# Reading a nanobody interface with rhamnose mutarotase

The target is rhamnose mutarotase from sordariomyceta: MWAKPSSETGSAGAAVDDSNNNAPSSPRSPAHARRDSAVRNPGRRFAQIVKLRPEHIAEYEKAHAAVWPEVLQQIRACNIQDYSIYHDKDSGILFASFKYVGYDYAGDMEKMRENPKVREWWQMTDGWQESLVPGAKSSESGSPPWWKEVKEVFYNP

The starting nanobody, numbered sequentially along its chain: QVQLQESGGGLVQAGGSLRLSCAASGSISSILYTGWYRQAPGKEREFVAGIFRFGIESYADSVKGRFTISRDNAKNTVYLQMNSLKPEDTAVYYCAVQLRPKGSLGVYSPEAFDYWGQGTQVTVSS

All structures and outcomes here are computed predictions, not laboratory measurements.

## F52Y and V107L

What happens when the binder takes F52Y in CDR2 and V107L in CDR3? The pair ranks worse, and the starting design remains the baseline. One replacement adds a hydroxyl to a ring and the other lengthens a hydrophobic side chain. Neither design is placed reliably on the target, so contacts cannot explain the loss.

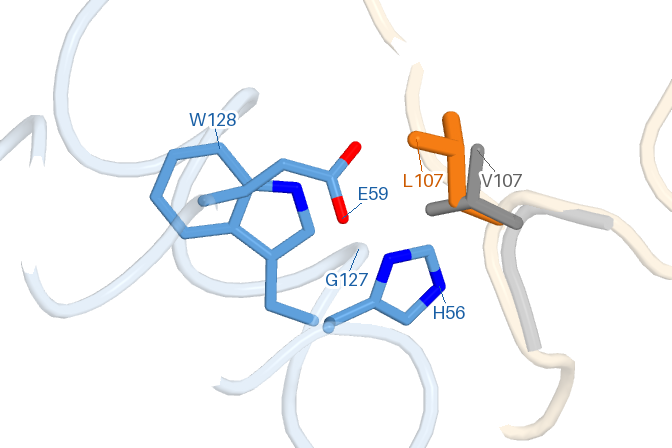
V107L, with the old side chain in gray, the new one in orange, and target residues H56, E59, G127 and W128 in blue. Each close-up shows one of several predicted models, with close polar atoms joined by dashes; the discussion ignores those that don't recur across predictions.

## G106N

Does it matter if CDR3 trades a glycine for asparagine, G106N? The ranking hardly moves, and the baseline stays. Asparagine adds a polar amide and limits backbone freedom, but with both poses uncertain, it cannot be assigned a partner on the target.

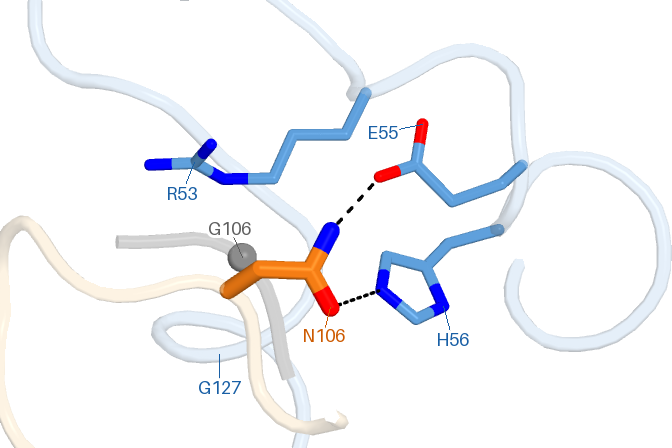
G106N with target residues R53, E55, H56 and G127.

## Y33K and V107S

How about Y33K in CDR1 together with V107S in CDR3? This round is expected to hurt and is dropped. A ring gives way to a flexible positive charge, and a hydrophobic branch to a small hydroxyl group. There is still no dependable pose to say which change matters.

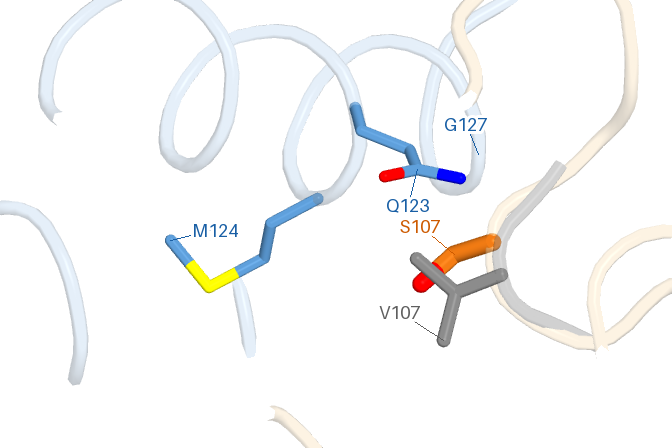
V107S, with the old binder laid onto the new pose, beside target residues Q123, M124 and G127.

## F54R

What does F54R do in CDR2? It ranks worse, so phenylalanine stays. Exchanging a hydrophobic ring for a long, charged side chain may cost useful nonpolar surface or put a charge where it fits poorly. Both are guesses, since neither design docks convincingly.

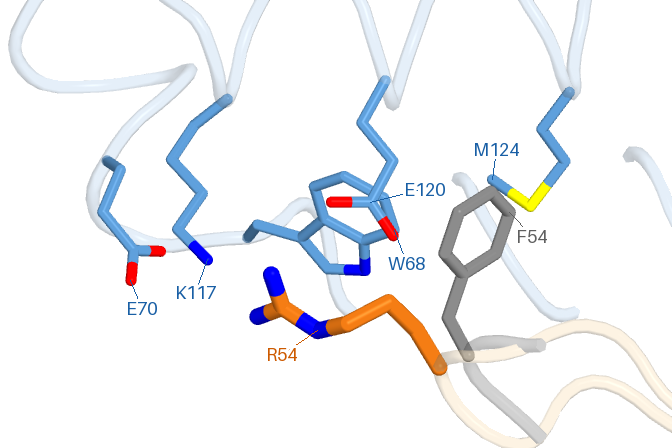
F54R with target residues W68, E70, K117, E120 and M124.

## I56F

What about I56F, also in CDR2? It ranks far better and becomes the baseline. The binder, previously without a settled position, now rests F56 against the target's E59, K62, A63, M124 and W128.

Although E59 and K62 have charged tips, their carbon stems can join A63, M124 and W128 in a nonpolar patch. A broad, flat ring plausibly covers that patch better than branched isoleucine, anchoring CDR2 against the target's helices.

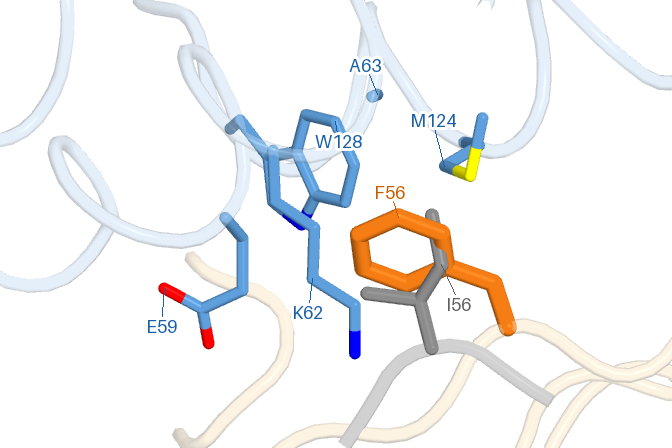
I56F with target residues E59, K62, A63, M124 and W128.

## L105Y

How does CDR3 respond to L105Y? The design ranks about the same, and leucine is retained. Leucine only grazes the target's R53 and G127, and tyrosine does likewise. The position appears too peripheral for the larger ring to find much extra surface.

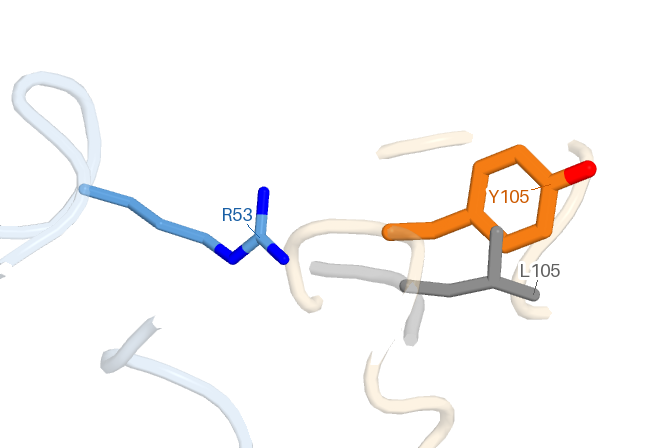
L105Y with target residue R53.

## F54S and F56I

What follows from F54S and F56I together in CDR2? They are expected to hurt greatly, and the baseline holds. Beforehand, the binder's F54 lies against the target's W68, E120 and M124, while F56 covers the neighboring patch. Afterward, the binder cannot be placed with confidence. Undoing I56F is the likely cause, though this round alone does not separate the replacements.

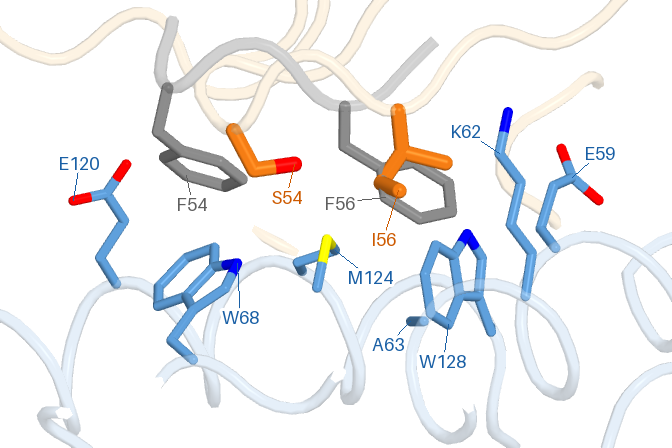
F56I and F54S with target residues E59, K62, A63, W68, E120, M124 and W128.

## Y108H

Does exchanging one ring for another in CDR3, Y108H, change anything? Little difference is expected, so tyrosine stays. The binder's Y108 contacts the target's E55, H56 and E59 and hydrogen bonds to E59, whereas the smaller histidine keeps only H56. The backbone hydrogen bond from binder V107 to target H56 also disappears. These interactions apparently contribute little on balance, perhaps because water can satisfy the same polar groups.

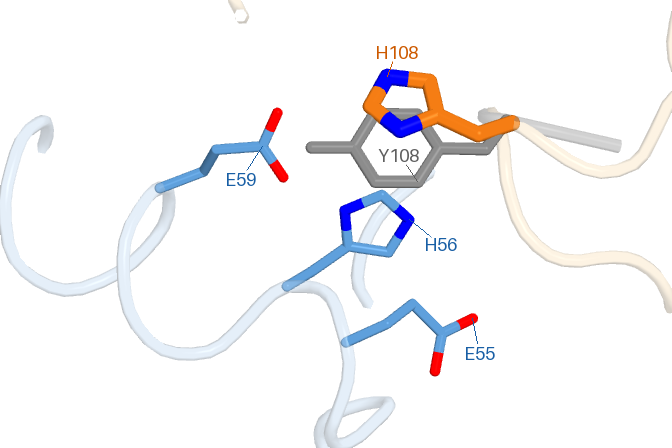
Y108H with target residues E55, H56 and E59.

## S58Y and P101I

Where do S58Y in CDR2 and P101I in CDR3 leave the design? It ranks far worse and is discarded. In the baseline, S58 sits against the target's E59 and hydrogen bonds to it, while P101 meets the target's Q123. The variant has no trustworthy pose. Tyrosine may be too bulky for serine's place, or losing proline may loosen CDR3, but the effects cannot be told apart.

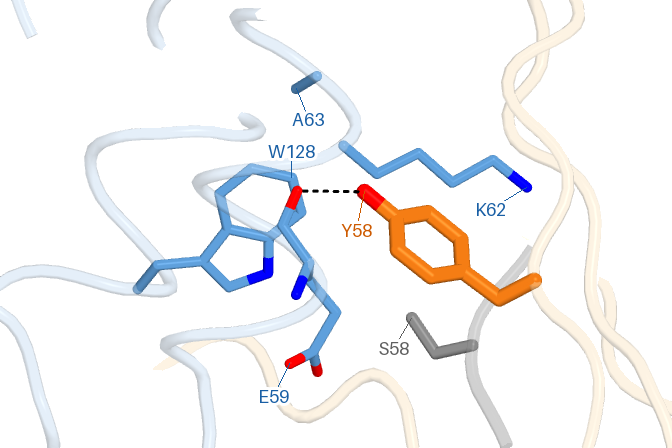
S58Y with target residues E59, K62, A63 and W128.

## F54Y and Y108L

What if F54Y in CDR2 accompanies Y108L in CDR3? The combination is expected to hurt badly, and neither replacement is kept. The baseline sets F54 against the target's W68, E120 and M124, and Y108 against its E55, H56 and E59. The variant's placement is uncertain. The added hydroxyl at 54 might be awkward to accommodate, and leucine's side chain cannot hydrogen bond to E59. Yet histidine also gives up that bond without evident cost, so its loss alone is a poor explanation.

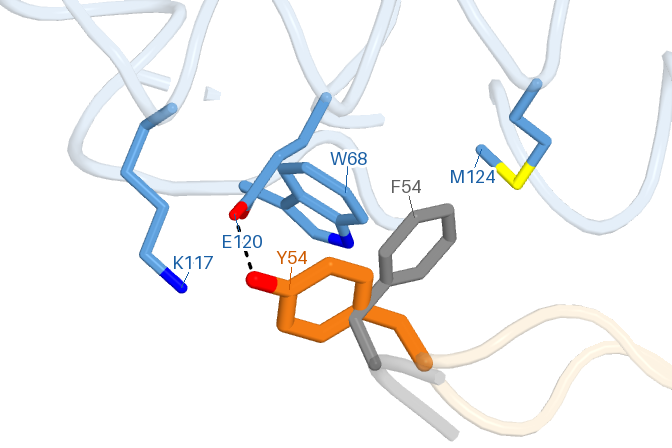
F54Y with target residues W68, K117, E120 and M124.

## V107A and Y108R

How do the CDR3 neighbors V107A and Y108R fare? Together they rank better and form the new baseline. The binder's R108 keeps tyrosine's contact with target H56, gives up E55, and replaces the hydrogen bond to E59 with a salt bridge. Binder A107 touches target G127 as valine does, but its backbone hydrogen bond shifts from H56 to the backbone of G127.

Arginine's positive charge suits the glutamate, and a smaller residue next door may let the two backbones meet. Either or both could account for the gain.

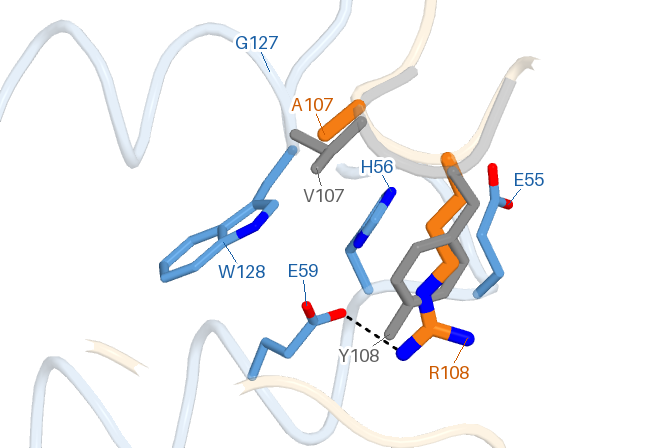
Y108R and V107A with target residues E55, H56, E59, G127 and W128.

## G103Y and L105V

What comes of G103Y and L105V in CDR3? The result is roughly level with the baseline, which stands. The binder's G103 only skims the target's R53, K137 and W146, whereas Y103 lies against D126, G127, S138 and W146. At binder position 105, a faint contact with target R53 becomes faint contact with R53 and G127. The added packing brings no evident benefit, possibly because it is offset by losing glycine's flexibility.

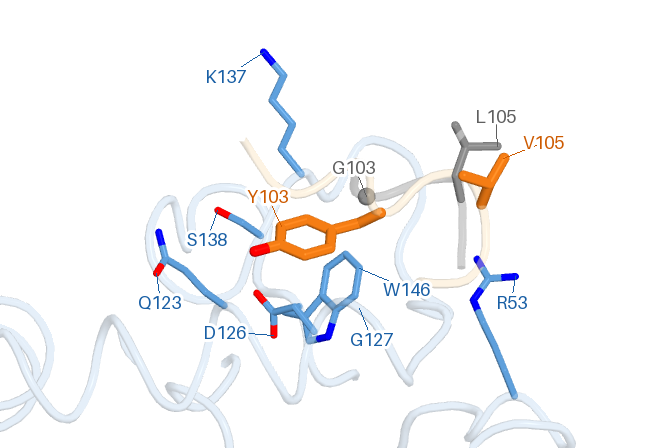
G103Y and L105V with target residues R53, Q123, D126, G127, K137, S138 and W146.

## G103I

And G103I by itself? It ranks worse, so glycine remains. In place of glycine's light contacts, isoleucine presses against the target's K137 and W146 and makes a backbone hydrogen bond to the target's R53. Binder A107 also gains a backbone hydrogen bond to target H56.

These gains do not explain the outcome. One possibility is that isoleucine, which branches close to the backbone, strains the loop in a way that glycine and tyrosine do not.

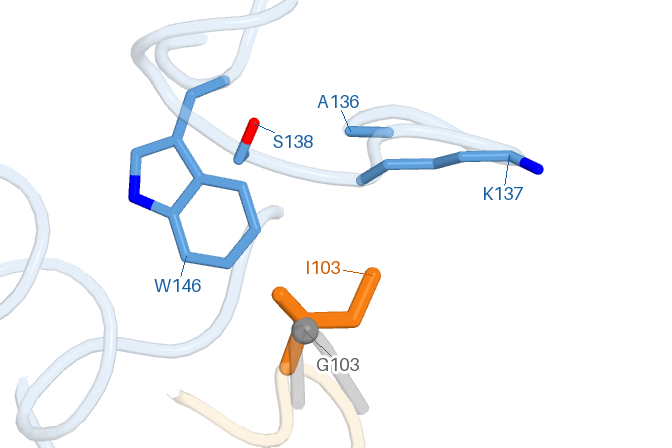
G103I with target residues A136, K137, S138 and W146.

## F54S

What does F54S do alone in CDR2? It leaves the ranking essentially unchanged and is not carried forward. Serine keeps phenylalanine's contact with target W68, loses the packing against E120 and M124, and makes a backbone hydrogen bond to E120. Meanwhile, binder F52 gains contact with target W128, which may help compensate.

The ring at 54 thus seems dispensable. That points to F56I as the cause of the earlier drop with F54S and F56I, although the baseline has since changed.

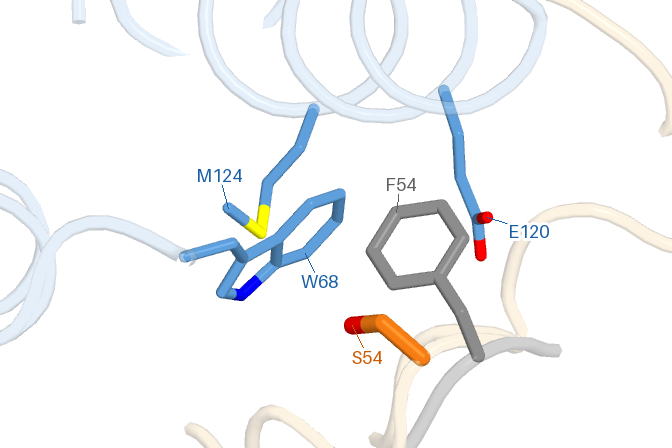
F54S with target residues W68, E120 and M124.

## F52R and G106R

What is the effect of F52R in CDR2 with G106R in CDR3? The design ranks far worse, leaving the baseline in place. Binder F52 rests on target M124, and binder G106 brushes the target's R53 and G127. With both arginines, no reliable pose emerges. A charge may be unwelcome against methionine, or R106 may crowd the loop or repel the target's R53. This round cannot distinguish among these.

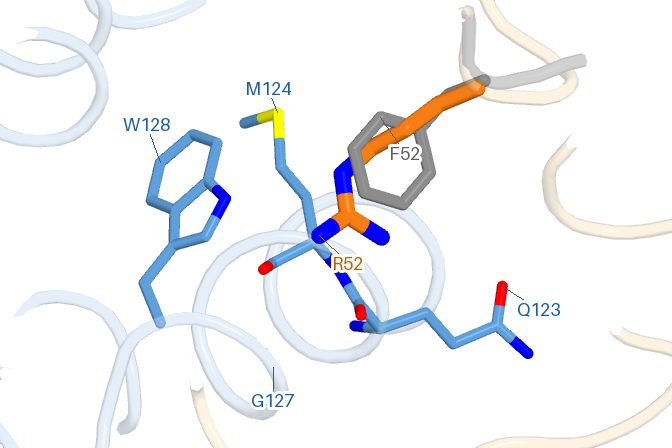
F52R, with the variant laid onto the earlier design's pose, beside target residues Q123, M124, G127 and W128.

## The design with I56F, V107A and Y108R

The best design overall carries these three replacements and ranks far better than the start, with moderate confidence in its predicted interface.

Its sequence is: QVQLQESGGGLVQAGGSLRLSCAASGSISSILYTGWYRQAPGKEREFVAGIFRFGFESYADSVKGRFTISRDNAKNTVYLQMNSLKPEDTAVYYCAVQLRPKGSLGARSPEAFDYWGQGTQVTVSS

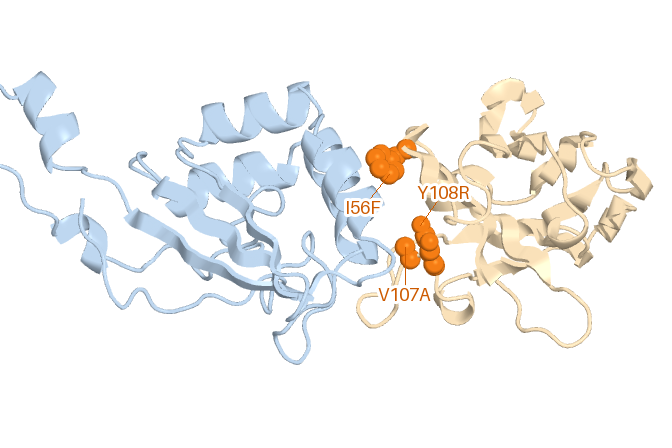
The whole final complex, with the target in pale blue, the binder in pale orange, and side chains that differ from the start as orange spheres.

So what does this target want from a binder? Above all, the predictions favor phenylalanine over isoleucine at binder position 56, covering the target's E59, K62, A63, M124 and W128. The surrounding CDR2 extends that footprint: F52 meets target M124, and F54 meets W68, E120 and M124. The binder's R53, E57 backbone and S58 hydrogen bond to the target's Q123, K62 and E59, respectively.

In CDR3, the predictions favor a small residue at 107 paired with a positive one at 108, with alanine bonding backbone to backbone with target G127 and arginine forming a salt bridge with target E59. The binder's P101 joins L32 of CDR1 against target Q123. Position 105 appears tolerant, and position 54 accepts serine.

The predictions argue against isoleucine at 56 or 103 and, at least in the starting design, arginine at 54. They strongly disfavor S58Y with P101I, F54Y with Y108L, and F52R with G106R, each judged only as a pair. Extra contacts at the edge are not enough to improve the ranking. What the predictions favor is an aromatic anchor in CDR2, supported by well-matched polar partners around it.